# Variants of an antibody Fv against a SAM domain-containing protein

The target is a SAM domain-containing protein from Neopterygii, possibly one domain of it: MSLPKRVSLWTVVDVFDWVKEQYPNQKSVLQVAIFKHDISGRALLRMGEHQLERMGVEVEHLQEILLDILLLRVQEELENLNDIFSECFSS

The starting antibody Fv, with VH and VL each numbered sequentially from its first residue: VH: QVQLVQSGAEVKKPGASVKVSCKGSGYTLSTHGIHWVRQAPGQRLEWIGEILHILDLEKYNQKFKGRVTLTVDISASTAYMELSSLRSEDTAVYYCARFQSDPFTDTFYSIWGQGTLVTVSS VL: DVVMTQSPLSLPVTPGEPASISCRSSQSVEPYTLDNILNWYLQKPGQSPQLLIYGVSNRASGVPDRFSGSGSGTDFTLKISRVEAEDVGVYYCMQSTPDSITFGQGTKVEIK

A model of the two together, with the target as the first chain:
Amino acid sequence: MSLPKRVSLWTVVDVFDWVKEQYPNQKSVLQVAIFKHDISGRALLRMGEHQLERMGVEVEHLQEILLDILLLRVQEELENLNDIFSECFSS
Amino acid sequence: QVQLVQSGAEVKKPGASVKVSCKGSGYTLSTHGIHWVRQAPGQRLEWIGEILHILDLEKYNQKFKGRVTLTVDISASTAYMELSSLRSEDTAVYYCARFQSDPFTDTFYSIWGQGTLVTVSS
Amino acid sequence: DVVMTQSPLSLPVTPGEPASISCRSSQSVEPYTLDNILNWYLQKPGQSPQLLIYGVSNRASGVPDRFSGSGSGTDFTLKISRVEAEDVGVYYCMQSTPDSITFGQGTKVEIK
């Protein structure tokens, strides 16, 4: 794993790569949907149950995907907090 | 101001092949599904297939499977539809199209090329 | 294989009068997803198809509110509350599924 790129800066290709790593044993509706709907990292961080259902994600997969997105949101918020600390204490 | 610009009209003999091009702007041709639809004179719109190049995914209407090949040339920003073993019934206007939706706003739009008339006659 | 059936196939109308076009699918559109959707298109003479209604009832950008869509399951309707001369053309319903796109036969609307 290289140094992490902030999720909010992920391109659609980066999101697709993440989906492949998280769900490696299936070409999922989600893999196709990432490109079809231009799901960038910013979009991924905003996705809820409604968006996933509209994109065709099956009910039995919703909880797993929503949890994984929640973890990405936590990661992004920790990066935001680190940026605030760095700016406040760097002078 | 996304546009799909298609190649010009073609006249072909039965048994030949035709390759219609569809030029897009930017990188969108490789990352979005490009659909092909035709319309014979006085007939309904008829879906031919879709190519999503970045995933190497192709879908074809079974009516055309075996005669149609969809490709994308990323460096030329151009999608192609090739139809082989042409018959007079293949005379039609051929369209490329891109369908786009946004799951956050539940909006949808479509972008169509201007159409390419292919005439098959002896 | 989805089959879409439109009625009527020809619809002469007087300007200012309402018009109604029905569409029946052999396969339910529910549940609605962005990959399992019912749309209506207008193809004006000599032009590419234009999106009017998406997702059964939502008007596309720039479409006048005299156009409305309704329906569920397998039965859908496009209504024009007052037909204008610019509304002439062929109207198509379209069902998109993950595997295919199917159009209805088209309804030719023309001024009487």

All structures and binding outcomes here come from prediction, and none has been measured.

1. VH Thr105 makes no steady contact, and VL Thr33 only grazes target Glu53, Arg54 and Gly56. Do VH Thr105Asp and VL Thr33Arg compromise recognition of the target? No, predicted recognition improves, and both changes are carried forward. VH Asp105 brushes target Arg54, while VL Arg33 keeps the threonine's light contacts. VH Pro103 gains packing against target Ile39 and a backbone hydrogen bond to Arg54. VH Gln100 moves its hydrogen bond from the backbone of target Lys36 to Asp38, and VL Asp35 loses its salt bridge to that lysine. The new charges may complement target Arg54 and Glu53, but neither change can be credited alone.

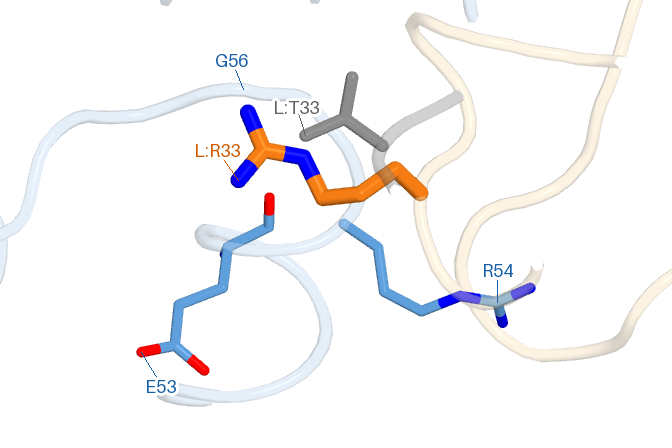
VL Thr33Arg, with the old side chain in gray, the new one in orange, and target Glu53, Arg54 and Gly56 in blue. These views use one predicted model apiece and draw its polar contacts as dashes; some don't hold up in repeat predictions, and the text doesn't count them.

2. VH Ser101, in CDR-H3, hydrogen-bonds to target His37 through both side chain and backbone. Is binding impaired by VH Ser101Asp? Yes, predicted binding is impaired, so serine stays. The aspartate still bonds to target His37, but the backbone bond is gone. VH Leu52 also loses its packing with target Phe35, and VH Gln100 its bond to target Asp38. A small, neutral hydroxyl probably fits here better than a carboxylate.

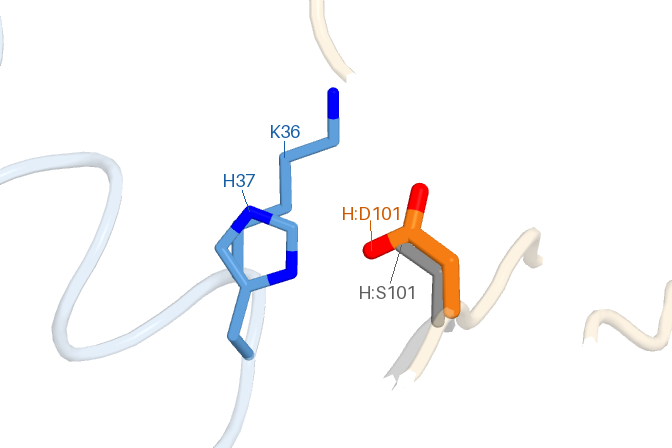
VH Ser101Asp beside target Lys36 and His37.

3. VH Leu57, in CDR-H2, lightly touches target Val32. Would VH Leu57Ile, together with VH Ser101Asp at the serine bonded to target His37, strengthen the binder's grip? No, the modelled grip is weaker than in the best design so far, and both changes are dropped. VH Ile57 touches target Val32 just as lightly, and the same contacts disappear as in round 2, which points to the aspartate as the cause.

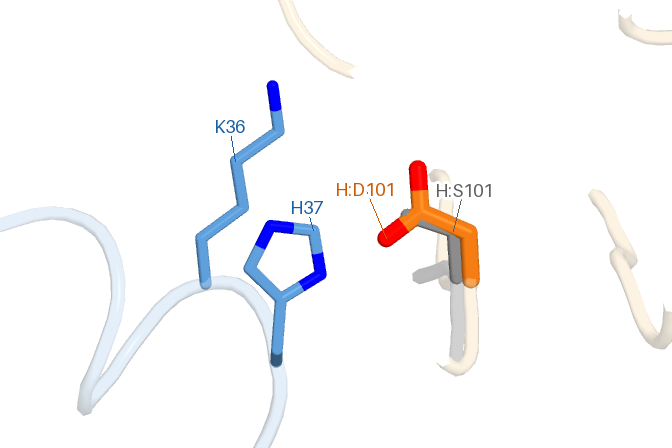
VH Ser101Asp in the paired variant, with target Lys36 and His37.

4. VH Asp105 grazes target Arg54, and VL Asp35 skims target Arg54, Met55 and Gly56. Do VH Asp105Glu and VL Asp35Gln compromise recognition? Yes, computed recognition suffers, and both aspartates stay. VH Glu105 brushes target Arg46 instead, while VL Gln35 packs against target Met55 and Gly56. Moving one negative charge and removing another near target Arg54 may outweigh the added packing, though the contacts do not settle this.

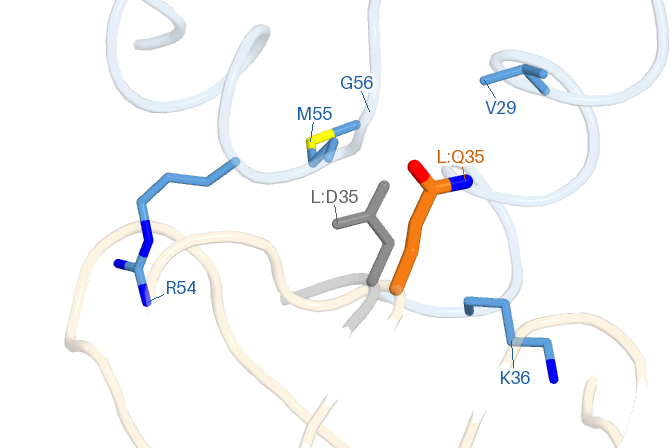
VL Asp35Gln with target Val29, Lys36, Arg54, Met55 and Gly56.

5. VH Phe104 nestles against target Ala43, Arg46, Met47 and Gln51. VL Leu34 rests on target His37 and Arg54 and shares a backbone-to-backbone hydrogen bond with that arginine. Is binding impaired by VH Phe104Trp with VL Leu34Tyr? Yes, predicted binding is severely impaired, and the pair is discarded. No reliable pose emerges, so there are no new contacts to read. One or both larger rings may crowd a close-fitting site.

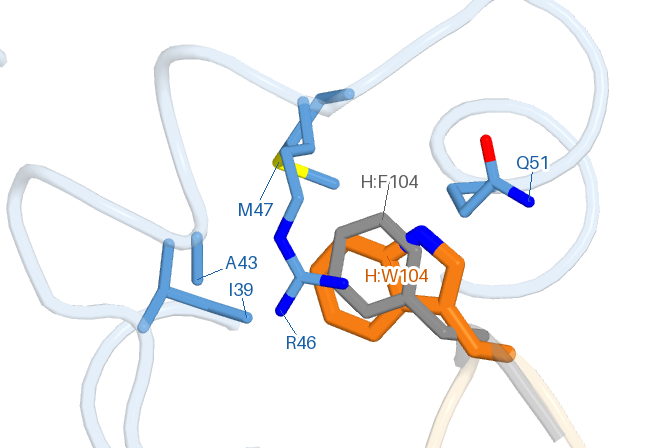
VH Phe104Trp with target Ile39, Ala43, Arg46, Met47 and Gln51.

6. VH Leu55, in CDR-H2, lies against target Phe16, Val32 and Phe35. Would VH Leu55Ile strengthen the grip? No, predicted binding stays roughly where it was, and leucine is kept. Isoleucine meets the same residues, suggesting that this hydrophobic, helical patch accepts either branching pattern.

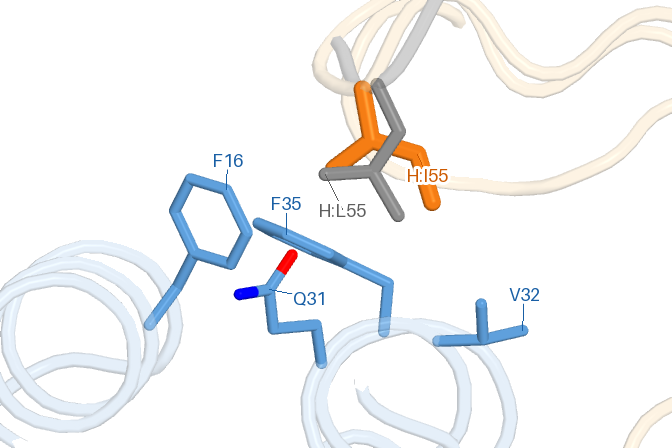
VH Leu55Ile with target Phe16, Gln31, Val32 and Phe35.

7. VH Gln100 packs against and hydrogen-bonds to target Asp38, while VH Phe104 covers the patch around target Met47. Do VH Gln100Lys and VH Phe104Ala compromise recognition? Yes, predicted recognition is badly compromised, and neither change is kept. The complex cannot be modelled with confidence. Alanine removes a broad packing surface, and lysine may not reproduce the amide's bonding geometry, but their effects cannot be separated.

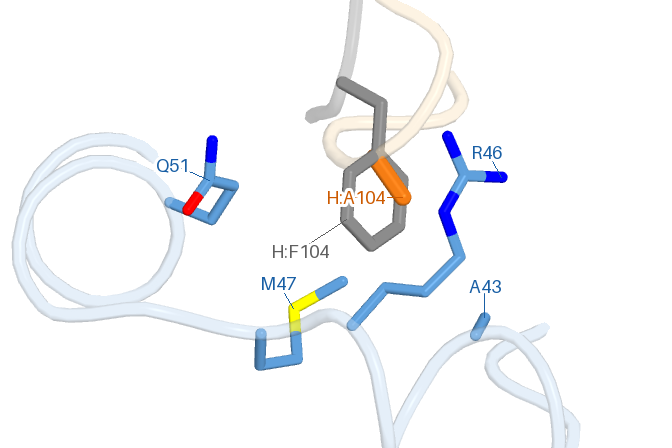
VH Phe104Ala with target Ala43, Arg46, Met47 and Gln51.

8. In CDR-L1, VL Arg33 skims target Glu53, Arg54 and Gly56, and VL Leu34 holds target His37 and Arg54. Is binding impaired by VL Arg33Lys with VL Leu34Gln? Yes, modelled binding falls sharply, and the pair is rejected. VL Lys33 only grazes target Gly56, and VL Gln34 only target Arg54. The backbone bonds from VL positions 32 and 34 to that arginine vanish, although VH Leu52 gains packing against target Val32. The loop seems to lose its seating, perhaps for want of the leucine.

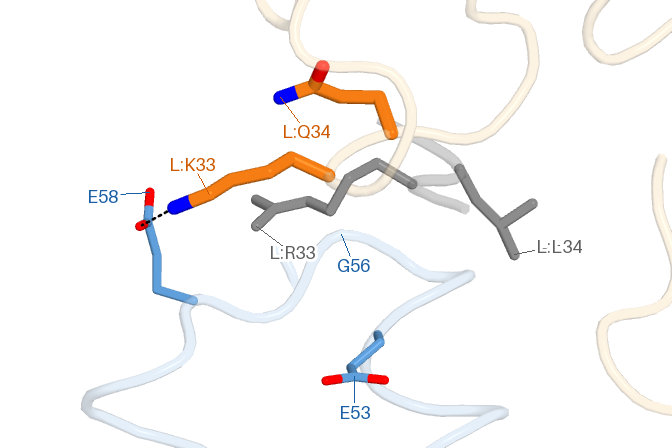
VL Leu34Gln and Arg33Lys with target Glu53, Gly56 and Glu58, the old binder laid onto the new pose.

9. VH Asp106 forms a salt bridge with target Arg54, and VH Phe104 sits on the target's Met47 patch. Would VH Phe104Trp with VH Asp106Asn strengthen the grip? No, the predicted grip weakens, so neither is adopted. VH Trp104 keeps the old packing, reaches target Ile39 and makes a backbone bond to Arg54. VH Asn106, however, merely brushes that arginine, and VL Tyr32 loses its backbone bond to it. VH Pro103 leaves target Ile39, and VH Gln100 switches its bond from target Asp38 back to Lys36. The lost salt bridge is a plausible cost. Since tryptophan can be accommodated here, VL Tyr34 may have contributed to the loss in round 5.

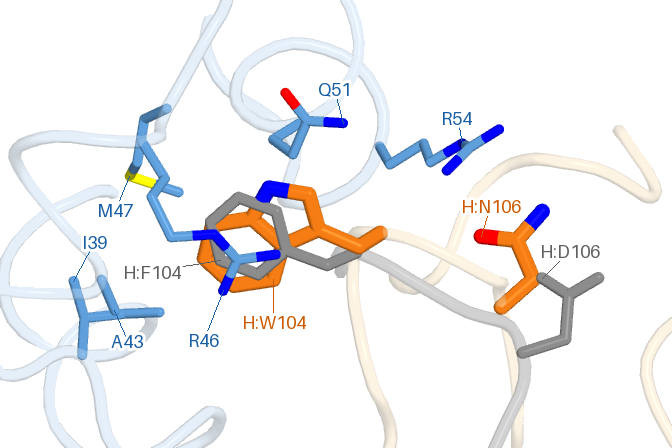
VH Phe104Trp and Asp106Asn with target Ile39, Ala43, Arg46, Met47, Gln51 and Arg54.

10. VL Arg33 lies loosely by target Glu53, Arg54 and Gly56, next to where VL Leu34 presses on target His37 and Arg54. Do VL Arg33Ser and VL Leu34Gly compromise recognition? Yes, computed recognition is far poorer, and both are dropped. VL Ser33 has no steady contact, and VL Gly34 scarcely reaches target Arg54. VH Pro103 and VL Tyr32 lose their backbone bonds to that arginine, and VH Leu52 leaves target Phe35, though VL Asp35 regains its salt bridge to target Lys36. Glycine probably both removes packing and loosens the loop.

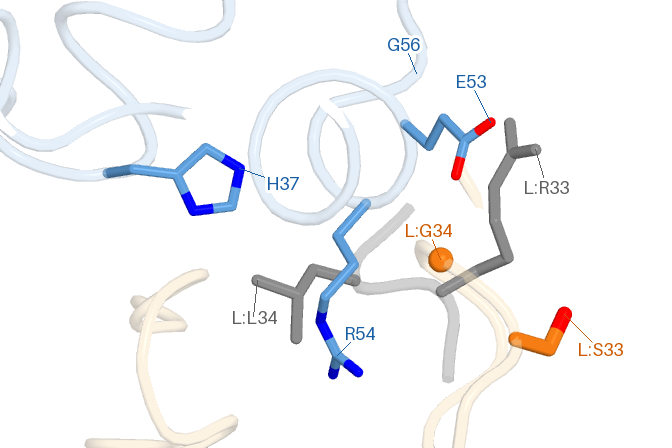
VL Leu34Gly and Arg33Ser with target His37, Glu53, Arg54 and Gly56.

11. VH Phe104 contacts target Ala43, Arg46, Met47 and Gln51, while VH Asp105 just reaches target Arg54. Is binding impaired by VH Phe104Tyr with VH Asp105Tyr? Yes, it is predicted to be greatly impaired, and the pair is set aside. There is no trustworthy pose to explain why. Burying a hydroxyl at VH 104 or trading charge for bulk at VH 105 could each be costly.

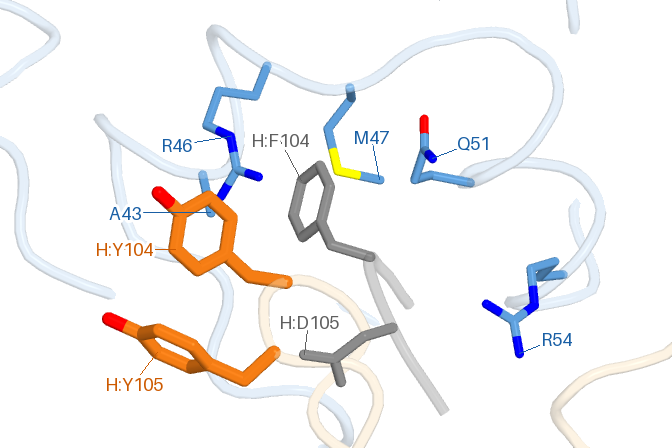
VH Phe104Tyr and Asp105Tyr laid onto the earlier design's pose, with target Ala43, Arg46, Met47, Gln51 and Arg54.

12. VL Glu30, in CDR-L1, has no steady contact with the target. Would VL Glu30Asp strengthen the grip? Yes, it strengthens predicted binding and joins the best design so far. The aspartate makes no steady contact either, but nearby VL Tyr32 gains a hydrogen bond to the backbone of target His50. The shorter side chain may act indirectly by adjusting how the loop sits.

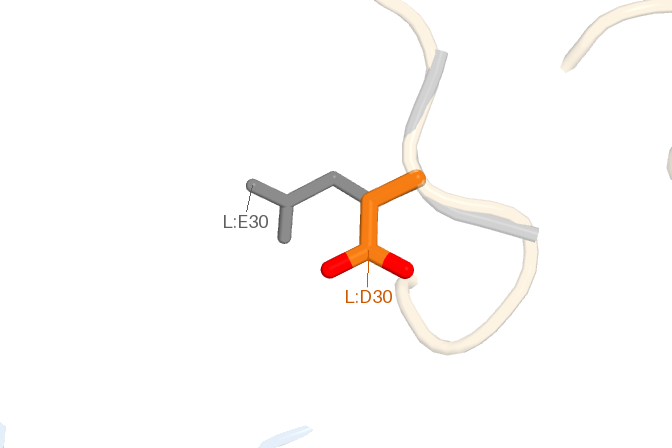
VL Glu30Asp, with no target residue close enough to be drawn.

13. VH Asp106 holds target Arg54 by a salt bridge, and VL Leu34 holds it by packing and a backbone bond. Do VH Asp106Gly and VL Leu34Gly compromise recognition? Yes, predicted recognition drops steeply, and neither change is retained. The binder cannot be placed with confidence, plausibly because both chains give up a side chain that engages the same arginine.

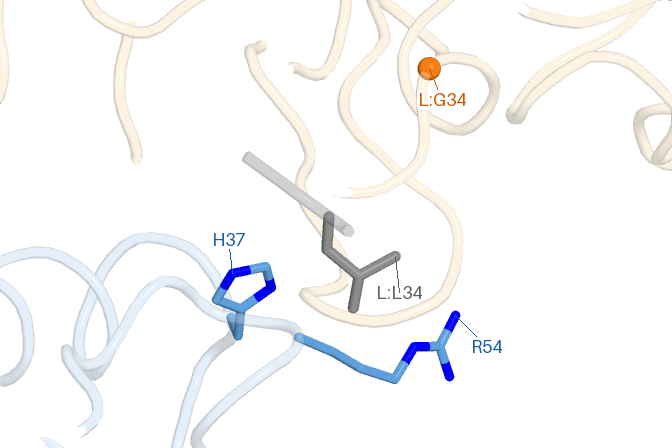
VL Leu34Gly laid onto the earlier design's pose, with target His37 and Arg54.

14. The patch under VH Phe104 includes the positively charged target Arg46 alongside Ala43, Met47 and Gln51. Is binding impaired by VH Phe104Glu? Yes, computed binding is heavily impaired, so phenylalanine stays. The glutamate forms a salt bridge with target Arg46 but loses the ring's packing. VH Pro103 also leaves target Gln51, and VL Tyr32 loses its bonds to target His50 and Glu53. This single change suggests that a charge pair cannot replace nonpolar coverage here.

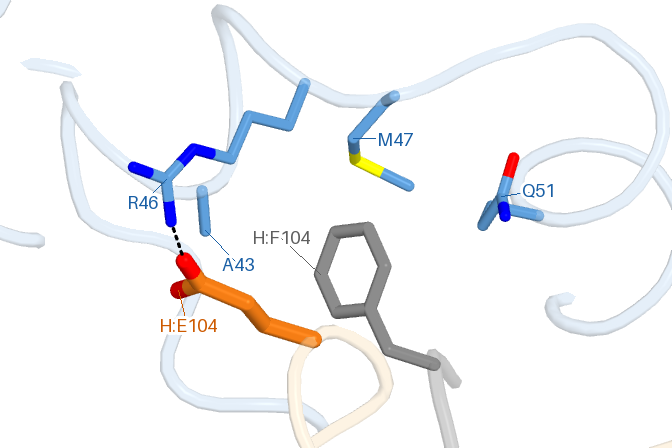
VH Phe104Glu with target Ala43, Arg46, Met47 and Gln51.

15. In CDR-H1, VH His32 hydrogen-bonds to target Asp38, and VH Gly33 makes no steady contact. Would VH His32Tyr with VH Gly33Phe strengthen the grip? Yes, the modelled grip strengthens, and both changes are carried forward. VH Phe33 packs against target Val32 and Lys36, while VH Tyr32 only grazes target Asp38, and VL Tyr32 loses its bond to the backbone of target His50. New packing against the helix may outweigh the lost bonds, although neither change is tested alone.

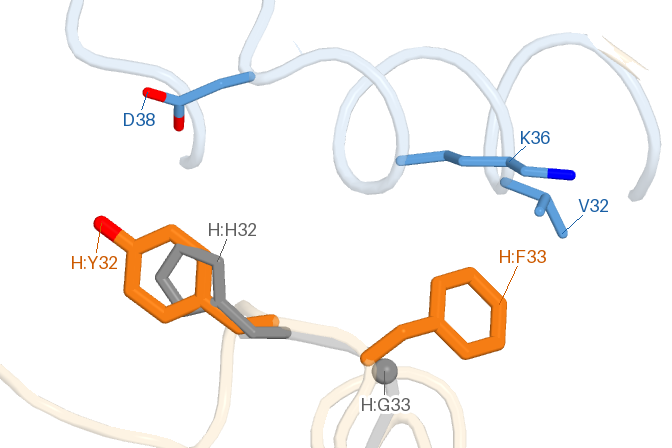
VH Gly33Phe and His32Tyr with target Val32, Lys36 and Asp38.

16. VH Phe99 has no steady target contact, whereas VL Leu34 leans on target His37 and Arg54. Do VH Phe99Tyr and VL Leu34Asn compromise recognition? Yes, predicted recognition is compromised, and both are dropped. VH Tyr99 gains no contact, and VL Asn34 keeps the leucine's packing partners and backbone bond, but VH Pro103 loses its packing with target Gln51 and Met55. Either change might shift CDR-H3, and the contacts do not reveal which.

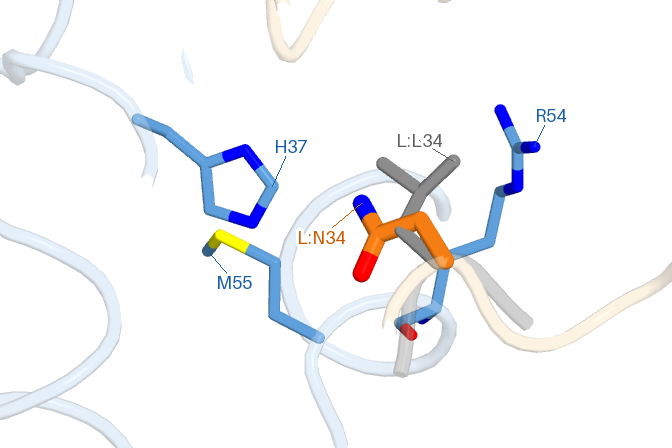
VL Leu34Asn with target His37, Arg54 and Met55.

The best design overall comes from round 15 and carries VH His32Tyr, Gly33Phe and Thr105Asp with VL Glu30Asp and Thr33Arg. Its predicted binding is far better than that of the start, and its interface is modelled with moderate confidence.

Its sequence is: VH: QVQLVQSGAEVKKPGASVKVSCKGSGYTLSTYFIHWVRQAPGQRLEWIGEILHILDLEKYNQKFKGRVTLTVDISASTAYMELSSLRSEDTAVYYCARFQSDPFDDTFYSIWGQGTLVTVSS VL: DVVMTQSPLSLPVTPGEPASISCRSSQSVDPYRLDNILNWYLQKPGQSPQLLIYGVSNRASGVPDRFSGSGSGTDFTLKISRVEAEDVGVYYCMQSTPDSITFGQGTKVEIK

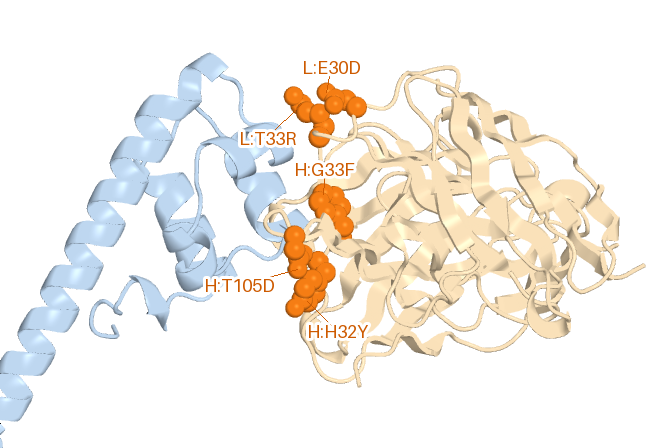
The whole final complex, with the target in pale blue, the binder in pale orange, and side chains that differ from the start as orange spheres.

The predictions favor hydrophobic cover on two parts of this target. The helical surface around target Phe16, Val32 and Phe35 takes VH Thr31, Phe33, Leu52, Ile54 and Leu55, with isoleucine serving about equally at VH 55. The patch of target Ala43, Arg46, Met47 and Gln51 favors phenylalanine at VH 104, with VH Pro103 packed alongside.

They also favor close-fitting partners for target His37 and Arg54: a small hydroxyl at VH 101, a carboxylate at VH 106, leucine at VL 34, and backbone hydrogen bonds from VL Tyr32 and Leu34. VL Tyr32 also engages target His50 and Glu53, and VH Gln100 rests against target Asp38.

The clearest things to avoid are acidic side chains at VH 101 and 104. Every variant replacing VH Phe104, VH Asp106 or VL Leu34 is also predicted to bind worse, though most carry a second change. The predicted gains come from leaving those residues in place and changing positions around them, mostly ones that had little or no contact with the target.